The target is the transcription regulator AsnC/Lrp ligand binding domain-containing protein from Rhizobium meliloti.

Target sequence: MQAAHLVARFESGKTCDQIAPRVKAIPFVTRIDSLAGEIDLLVSVDADSIDSVEDVRRQVASVPGIATVTTALVLRRHL

Starting antibody Fv, numbered sequentially along each chain: VH: EVQLVESGGGLVQPGGSLRLSCAASGFTIDDEFIHWVRQAPGKGLEWVAATYGEGSYTTYADSVKGRFTISADTSKNTAYLQMNSLRAEDTAVYYCARYEDGTGFILHYWGQGTLVTVSS VL: DIQMTQSPSSLSASVGDRVTITCRASQSVGPAFAWYQQKPGKAPKLLIYSASYLQSGVPSRFSGSRSGTDFTLTISSLQPEDFATYYCQQSFSDYTFGQGTKVEIK

Structure prediction before any mutation:
């Protein structure tokens, strides 16, 4: 089991309401947060492997309107 | 209890139009994907279209693009498939289906189907 | 469109046999993949989601696995109620189904 956060930024003129529903359906996605500031969307992932985390990143990155997706692997949860 | 009930099937001539309905109960379609999947007599399953909410996201199979329109009316808790320019190969049982699980988007709930026959 | 190719198209097997059905995606779909069972006159029933996870209420004799773009459904000991047609589906983008595999009990 591998936890990760996918950090996404949108293309100009796109909104969370347009994009979040498409991400909601992706396997292993457990939480989706709309953020203020430089980051538009934080996608929490609990996958069965690191390879599956990358597959989820690819699927998120394929959603029209997403400009970039960066993976932050979870090393340890403190809560 | 989650239920999906399709209606509106029937006999139609080639080039004709028909609107299918998918009435949902036991949940609200506001934040759900609704899919249409068809099955020609004696043939396999073919995904047709999907919508989220009242159409903030829609997608279609290549075989129906430009001819079919998927939509939903959340006030009636009902999804629709408007089928135009019908062809003989559109003859099928049409199912509506719903995604439930956030850990893997999969069609978990299915209706009973409604038959569409396109014939001269 | 992502094409899903199932094999075989049909098979005959005896009660107790191990049955294997494969599905190949035309491009990588990752874990965005499911298996369905359909009996005559009925709507399809979900068996396996996210490539390898068993749906609640499905017997443990069913299992799914993935290797790259190849997906396998295995029935470890075929039962009389497993006579059905099995479909794969990708959910990466266009939700396409494979053409189906009919399993007949000898």
């Amino acid at each position: 089991m591998q936890a990760a956060h996918l950090v996404a930024r949108f293309e100009s003129g796109k909104t969370c309401d347009q994009i979040a529903p498409r991400v909601k359906a992706i396997p292993f996605v457990t939480r989706i947060d709309s953020l203020a500031g430089e980051i538009d969307l934080l996608v929490s992932v609990d996958a069965d492997s690191i390879d599956s985390v990358e597959d989820v990143r690819r699927q998120v990155a394929s959603v029209p309107g997403i400009a970039t997706v960066t993976t932050a692997l979870v090393l340890r949860r403190h809560l | 209890e989650v239920q999906l009930v399709e209606s509106g099937g029937g006999l139609v001539q080639p080039g004709g139009s028909l609107r299918l309905s998918c009435a949902a109960s036991g949940f609200t379609i506001d934040d759900e994907f609704i899919h249409w999947v068809r099955q020609a007599p004696g043939k396999g399953l073919e995904w047709v279209a999907a919508t989220y909410g009242e159409g903030s996201y829609t997608t279609y199979a290549d075989s129906v693009k430009g001819r079919f329109t998927i939509s939903a009316d959340t006030s009636k808790n009902t999804a629709y498939l408007q089928m135009n320019s019908l062809r003989a190969e559109d003859t099928a049982v049409y199912y509506c289906a719903r995604y439930e699980d956030g850990t893997g988007f999969i069609l978990h709930y299915w209706g009973q189907g409604t038959l569409v026959t396109v014939s001269s | 469109d992502i094409q899903m190719t199932q094999s075989p198209s049909s098979l005959s097997a005896s009660v107790g046999d191990r049955v294997t059905i494969t599905c190949r995606a035309s491009q990588s779909v990752g874990p965005a993949f499911a298996w369905y069972q359909q009996k005559p006159g009925k709507a399809p029933k979900l068996l396996i989601y996210s490539a390898s996870y068993l749906q609640s209420g499905v017997p443990s004799r069913f299992s799914g696995s993935r290797s790259g773009t190849d997906f396998t459904l295995t029935i470890s000991s075929l039962q009389p109620e497993d006579f059905a047609t099995y479909y794969c589906q990708q959910s990466f983008s266009d939700y396409t189904f494979g053409q189906g595999t009919k399993v007949e009990i000898k």

All structures and outcomes here are computed predictions, not laboratory measurements.

## Candidate 1

In the starting antibody, heavy Phe105 rests on target Ala25 with a backbone hydrogen bond, and light Ser28 hydrogen-bonds to target Arg58. What does heavy F105Y + light S28Y do?

It scores about level with the start, which remains the working design. Heavy Tyr105 bonds to the backbone of target Arg22 and light Tyr28 to target Asp55, but light Pro31 and Ala32 come away from target Pro27. Gains and losses may cancel.

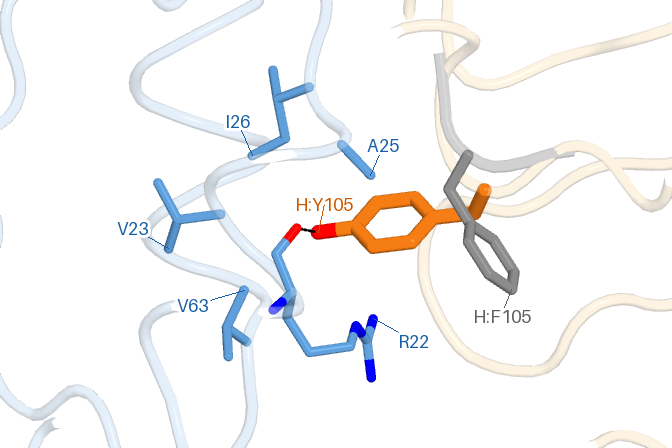
Heavy F105Y, with the old binder overlaid on the new pose, shows the old side chain in gray, the new in orange, and target residues including Arg22, Ala25 and Ile26 in blue. The close-ups each come from a single predicted structure, whose polar contacts are dashed; some don't hold up in repeat predictions, and the text doesn't count them.

## Candidate 2

Light Gly30 grazes target Asp55, while light Phe92 lies against target Arg58 and Gln59. How does light G30F + F92L fare?

It scores far below the working design, and the complex cannot be modelled reliably. Crowding at light position 30 or loss of the ring at 92 could be responsible.

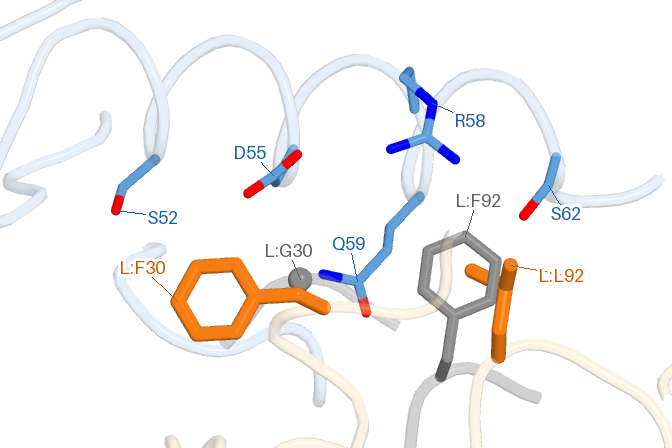
Light G30F + F92L is shown with target Asp55, Arg58 and Gln59.

## Candidate 3

Heavy Tyr52 leans on target Pro21, and light Pro31 nestles against target Pro27, Phe28 and Asp55. What follows from heavy Y52I + light P31I?

The calculation disfavors the pair. Heavy Ile52 still meets Pro21, but light Ile31 keeps only Phe28. Light Ala32 also leaves Pro27, and heavy Phe105 loses its backbone bond to target Ala25. The fit looks looser, though neither substitution can be blamed alone.

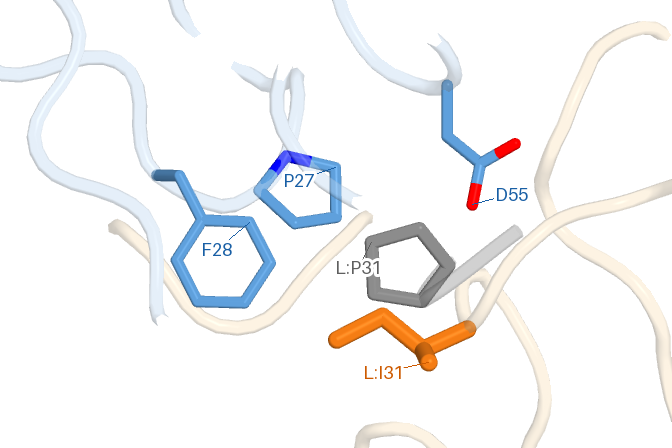
Light P31I is shown with target Pro27, Phe28 and Asp55.

## Candidate 4

Heavy Tyr99 sits against target Ala25. What if it changes along with that same proline, in heavy Y99H + light P31I?

The pair is predicted to be harmless but no improvement, so it is not kept. Heavy His99 only brushes Ala25, the losses of the previous candidate recur, and heavy Asp31 loses its bond to target Lys24. Similar losses thus accompany different outcomes, and the contacts do not explain why.

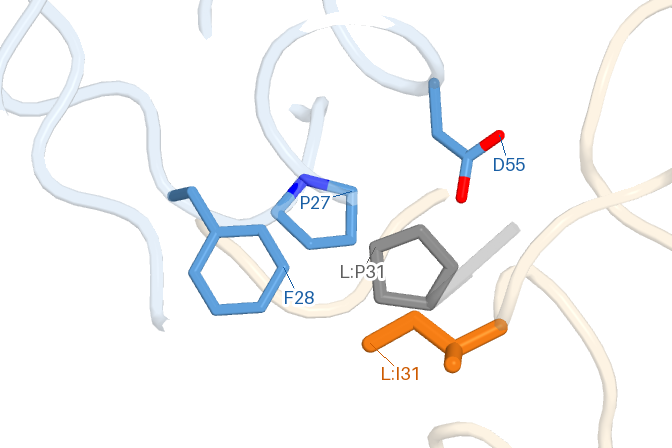
Light P31I appears in this candidate beside target Pro27, Phe28 and Asp55.

## Candidate 5

Heavy Y52F + light G30K removes a hydroxyl from the ring on target Pro21 and puts a positive charge where glycine skims target Asp55. What is the result?

The calculation strongly disfavors it and finds no dependable binding arrangement. Lysine might seem to complement the aspartate, but the light-chain loop may need glycine's small size or flexibility. The heavy substitution could also contribute.

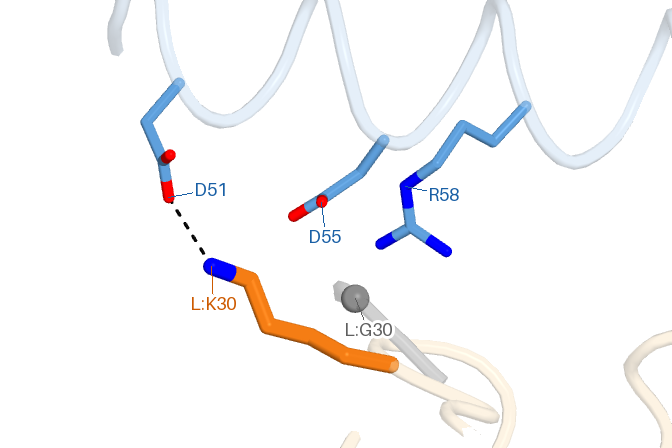
Light G30K is shown with target Asp51, Asp55 and Arg58.

## Candidate 6

Heavy Asp31 hydrogen-bonds through its backbone to target Lys24. Does changing its side chain, with heavy D31L, matter?

The substitution is predicted to be harmful, and the antibody's placement becomes uncertain. Leucine has the same backbone atoms, so the likelier cost is losing a negative charge near the lysine.

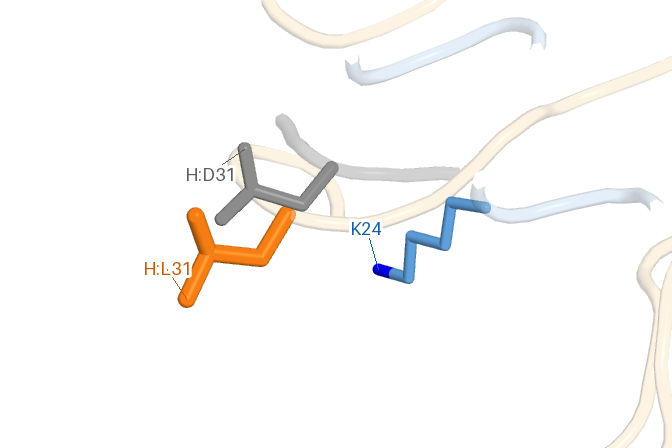
Heavy D31L is shown with target Lys24.

## Candidate 7

Neither heavy Leu107 nor light Ser93, each in its chain's third binding loop, touches the target consistently. What comes of heavy L107F + light S93G?

It scores above the start and becomes the working design. Heavy Phe107 still has no stable contact, and light Gly93 only grazes target Arg22. Direct contacts do not explain the gain; either substitution might help its loop settle into a suitable shape.

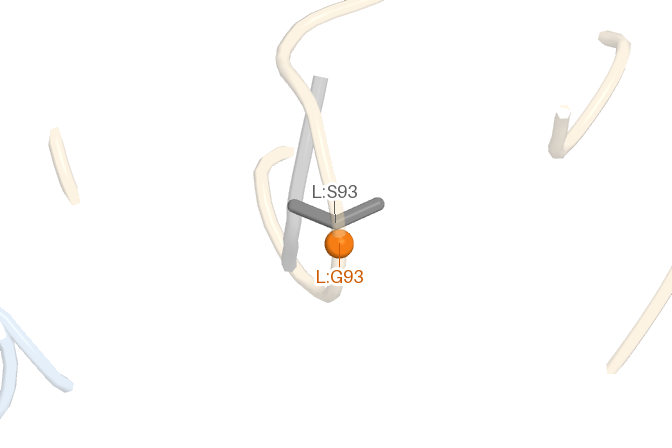
Light S93G is shown, with no target residue near enough to draw.

## Candidate 8

Light Gly30 still makes only glancing contact with target Asp55. How does light G30Y perform alone?

It scores below the working design. Tyr30 rests on Asp55 and hydrogen-bonds to target Asp48, Ser52 and Gln59. However, the salt bridge from light Arg66 to Asp55 disappears, as do backbone bonds from light Ser91 to Gln59 and heavy Gly102 to target Lys24. The ring seems to displace interactions worth more than those it adds.

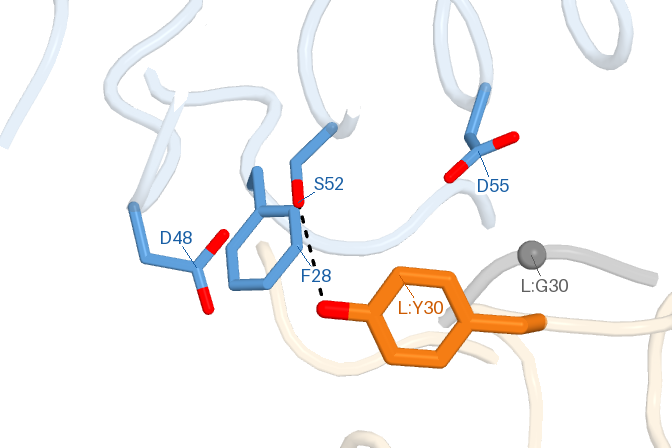
Light G30Y is shown with target Phe28, Asp48, Ser52 and Asp55.

## Candidate 9

Heavy Tyr99 and Phe105 both press on target Ala25, and Phe105 also bonds to its backbone and touches target Arg22. What happens when heavy Y99H + F105A shrinks both?

The pair is favored by the calculation and carried forward. His99 stays against Ala25, while Ala105 hardly reaches it. Hydrogen bonds appear from heavy Tyr52 to target Lys24 and from the light Phe92 backbone to Arg22, although heavy Tyr57 loses one to Arg22. Less bulk may let neighboring loops seat better, but the credit belongs to the pair.

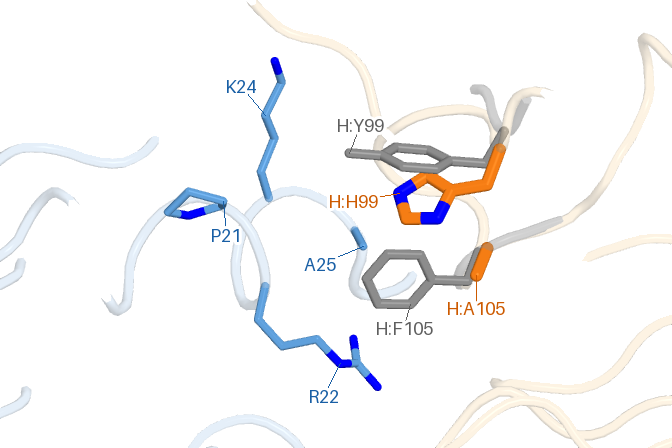
Heavy Y99H + F105A is shown with target Pro21, Arg22, Lys24 and Ala25.

## Candidate 10

Heavy His99 contacts target Ala25, and light Ala32 contacts target Pro27. Where does heavy H99M + light A32W land?

It scores far below the working design, with no trustworthy model of the complex. Tryptophan plausibly overfills a space suited to alanine's methyl group, though methionine's role cannot be separated.

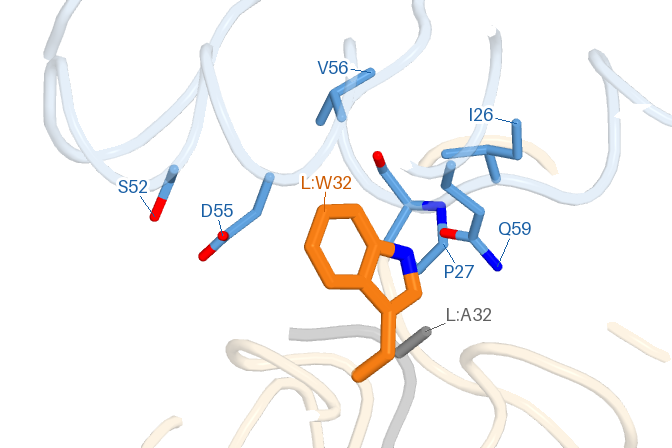
Light A32W is shown with target residues including Pro27, Asp55 and Gln59.

## Candidate 11

Heavy Tyr52 now both covers target Pro21 and hydrogen-bonds to target Lys24. What is the effect of heavy Y52H?

It is predicted to be harmless, without a gain, so tyrosine stays. His52 keeps the Pro21 contact but not the hydrogen bond, while heavy Asp31 forms a salt bridge with Lys24. A smaller ring appears sufficient, perhaps because the lysine finds another partner.

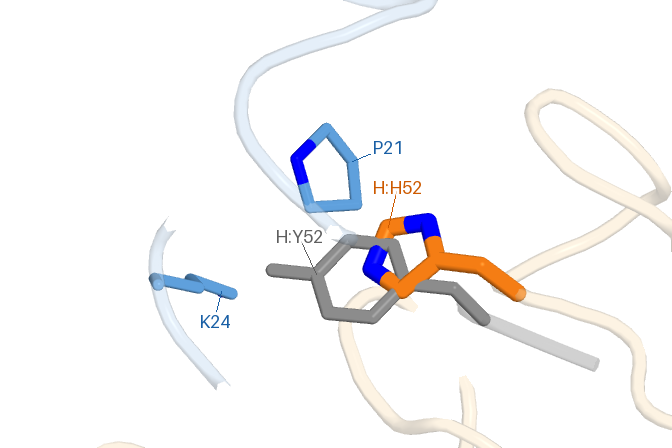
Heavy Y52H is shown with target Pro21 and Lys24.

## Candidate 12

Light Ala32 abuts target Pro27, and the light Ser91 backbone bonds to target Arg22 and Gln59. How does the calculation treat light A32F + S91G?

The pair is strongly disfavored and yields no reliable bound structure. A large ring at light position 32 may again be too bulky, and glycine at 91 could loosen a loop that presents its backbone to the target.

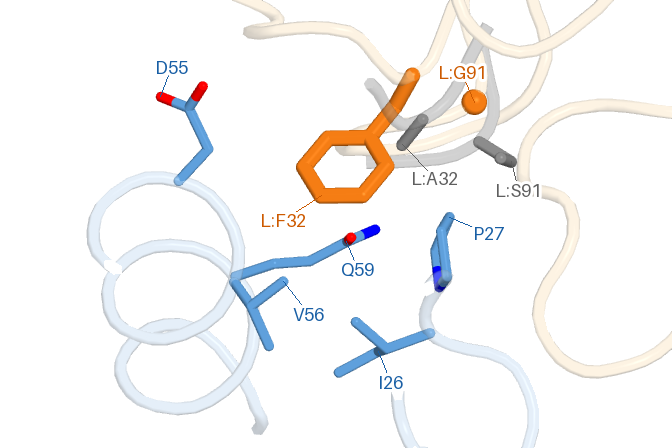
Light A32F + S91G is shown with target residues including Ile26, Pro27 and Gln59.

## Candidate 13

Light Gly30 lies just within reach of target Asp55, and light Tyr95 hydrogen-bonds to target Arg22. What does light G30V + Y95D bring?

It is predicted to be very harmful. Val30 settles against Asp55, but light Arg66 loses its salt bridge there, as it did with G30Y. Light Asp95 makes no lasting contact, despite a charge that could complement Arg22. Either loss may contribute.

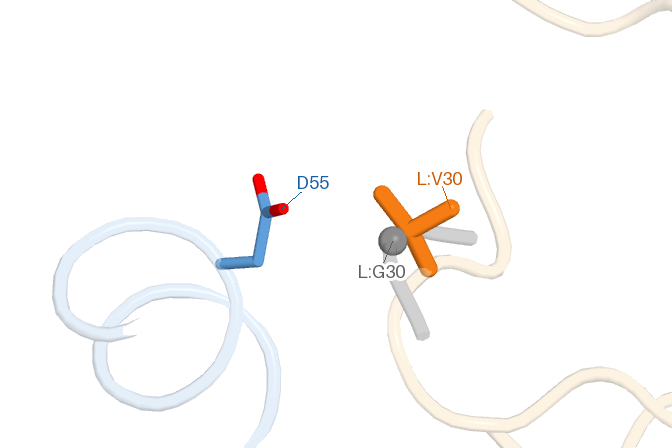
Light G30V is shown with target Asp55.

## Candidate 14

Light Ser91 reaches target Arg22 and Gln59 through its backbone. What does adding a methyl group with light S91T do?

It is predicted to be helpful and joins the working design. Thr91 keeps the Gln59 bond, and heavy Ala105 gains a backbone bond to target Ala25, while some hydrogen bonds to target Arg22, Lys24 and Phe28 drop out. The contacts alone do not explain the gain; threonine may steady the loop while retaining a hydroxyl.

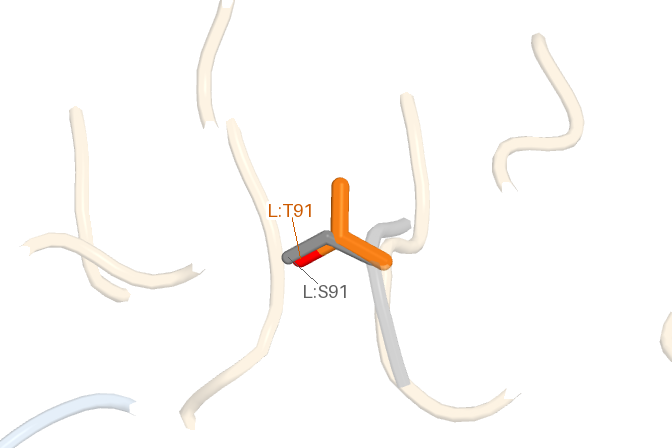
Light S91T is shown, with no target residue close enough to include.

## Candidate 15

Heavy Phe33 lies against target Pro21 and Arg22, and heavy Tyr52 shares Pro21. What if heavy F33Y + Y52F moves a hydroxyl from one ring to the other?

The candidate scores below the working design. Both rings keep Pro21 and Phe52 adds target Lys24, but Tyr33 loses Arg22. That loss may outweigh new contacts elsewhere with target Lys24 and Phe28, although neither substitution is tested alone.

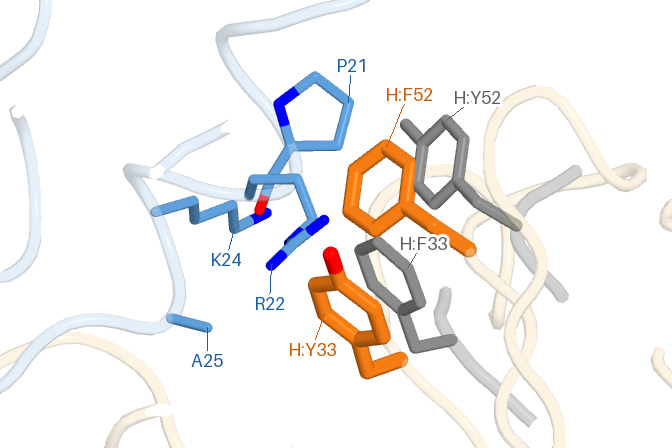
Heavy F33Y + Y52F is shown with target Pro21, Arg22, Lys24 and Ala25.

## Candidate 16

Heavy Asp101 sits against target Lys24 and forms a salt bridge with it. How does heavy D101Y compare?

The calculation strongly disfavors it. Tyr101 still touches Lys24 but cannot pair with its charge. Backbone bonds from heavy Gly102 to Lys24 and heavy Gly104 to target Ala25 vanish, and heavy Phe33 leaves target Arg22. Aspartate probably anchors this loop, and new bonds to Lys24 from heavy Asp31 and Tyr52 seem a poor replacement.

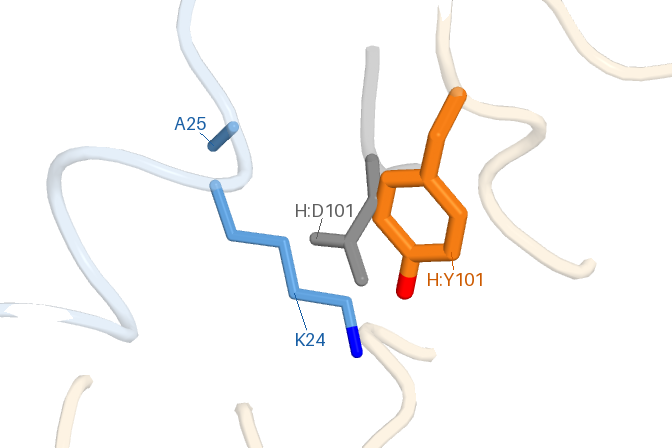
Heavy D101Y is shown with target Lys24 and Ala25.

## Candidate 17

Light Thr91 bonds through its backbone to target Gln59. What happens when light T91V swaps its hydroxyl for a methyl?

The candidate scores far below the working design. Val91 retains the bond and other backbone bonds appear elsewhere, so target contacts do not explain the drop. Since the two side chains have similar shapes, the hydroxyl may matter within the antibody itself.

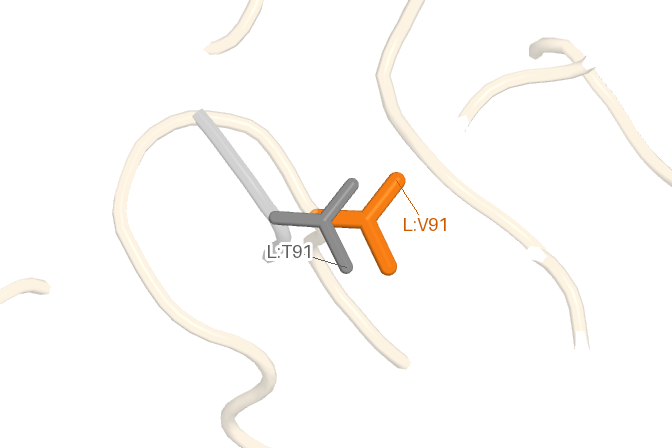
Light T91V is shown, with no target residue within drawing range.

## Candidate 18

Light Ser28 hydrogen-bonds to target Arg58 through both backbone and side chain. What results from light S28R?

It is favored by the calculation and kept. Arg28 preserves the backbone bond and lies against target Asp55, forming a salt bridge, while light Arg66 gains a hydrogen bond to target Ser52. These gains apparently outweigh placing a positive charge near Arg58.

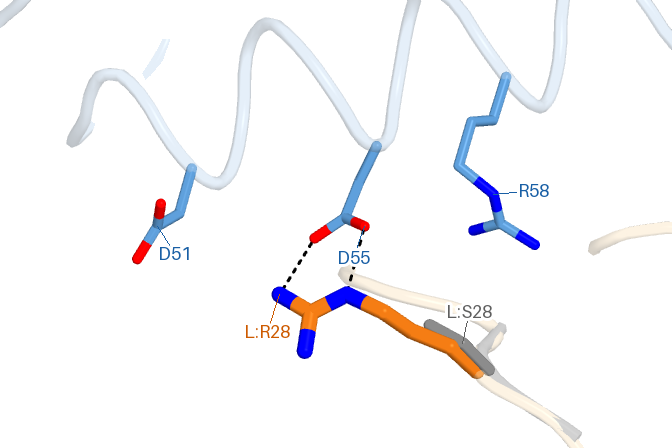
Light S28R is shown with target Asp51, Asp55 and Arg58.

## The final design

The best design is candidate 18, which carries heavy Y99H + F105A + L107F and light S28R + S91T + S93G. It scores far above the start, and its interface is predicted with confidence.

Final sequence: VH: EVQLVESGGGLVQPGGSLRLSCAASGFTIDDEFIHWVRQAPGKGLEWVAATYGEGSYTTYADSVKGRFTISADTSKNTAYLQMNSLRAEDTAVYYCARHEDGTGAIFHYWGQGTLVTVSS VL: DIQMTQSPSSLSASVGDRVTITCRASQRVGPAFAWYQQKPGKAPKLLIYSASYLQSGVPSRFSGSRSGTDFTLTISSLQPEDFATYYCQQTFGDYTFGQGTKVEIK

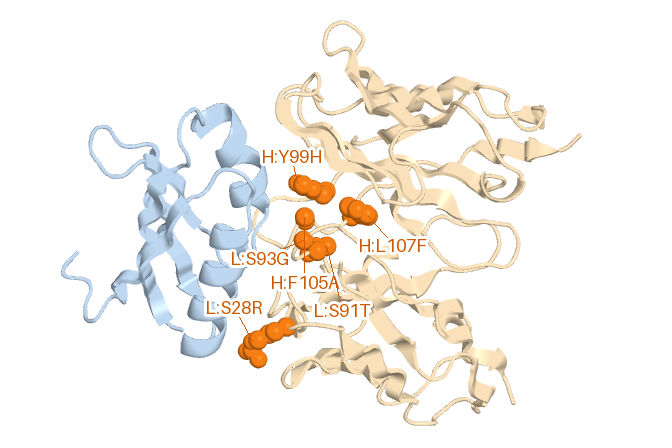
The whole final complex shows the target in pale blue, the binder in pale orange, and side chains that differ from the start as orange spheres.

## What this target wants

Along the target stretch from Pro21 to Ala25, the predictions favor an acid at heavy 101 to pair with target Lys24, supported by backbone bonds from small residues at heavy 102, 104 and 105. Heavy His99 with Ala105 is preferred to the original bulkier pair. Rings at heavy 33, 52 and 57 cover target Pro21 and Arg22, with histidine tolerated at 52. Heavy Asp31 is preferred to leucine.

Around target Asp55, the predictions favor arginines at light 28 and 66, with glycine retained at light 30. Compact light Pro31 and Ala32, together with light Tyr53, cover target Pro27 and Phe28. In the final model, the backbones of light Thr91 and Phe92 bond to target Arg22 and Gln59, the Phe92 ring rests on target Arg58 and Gln59, and light Tyr95 bonds to Arg22. Light 91 does best with threonine, followed by serine, while heavy Phe107 and light Gly93 are favored as a pair.

The predictions argue against replacing heavy Asp101 with tyrosine, removing the hydroxyl at light 91, or adding a side chain at light 30. Large rings at light 32 also look unfavorable, though they appear only in paired substitutions. Extra contacts are no guarantee of better predicted binding, especially when an existing salt bridge is lost.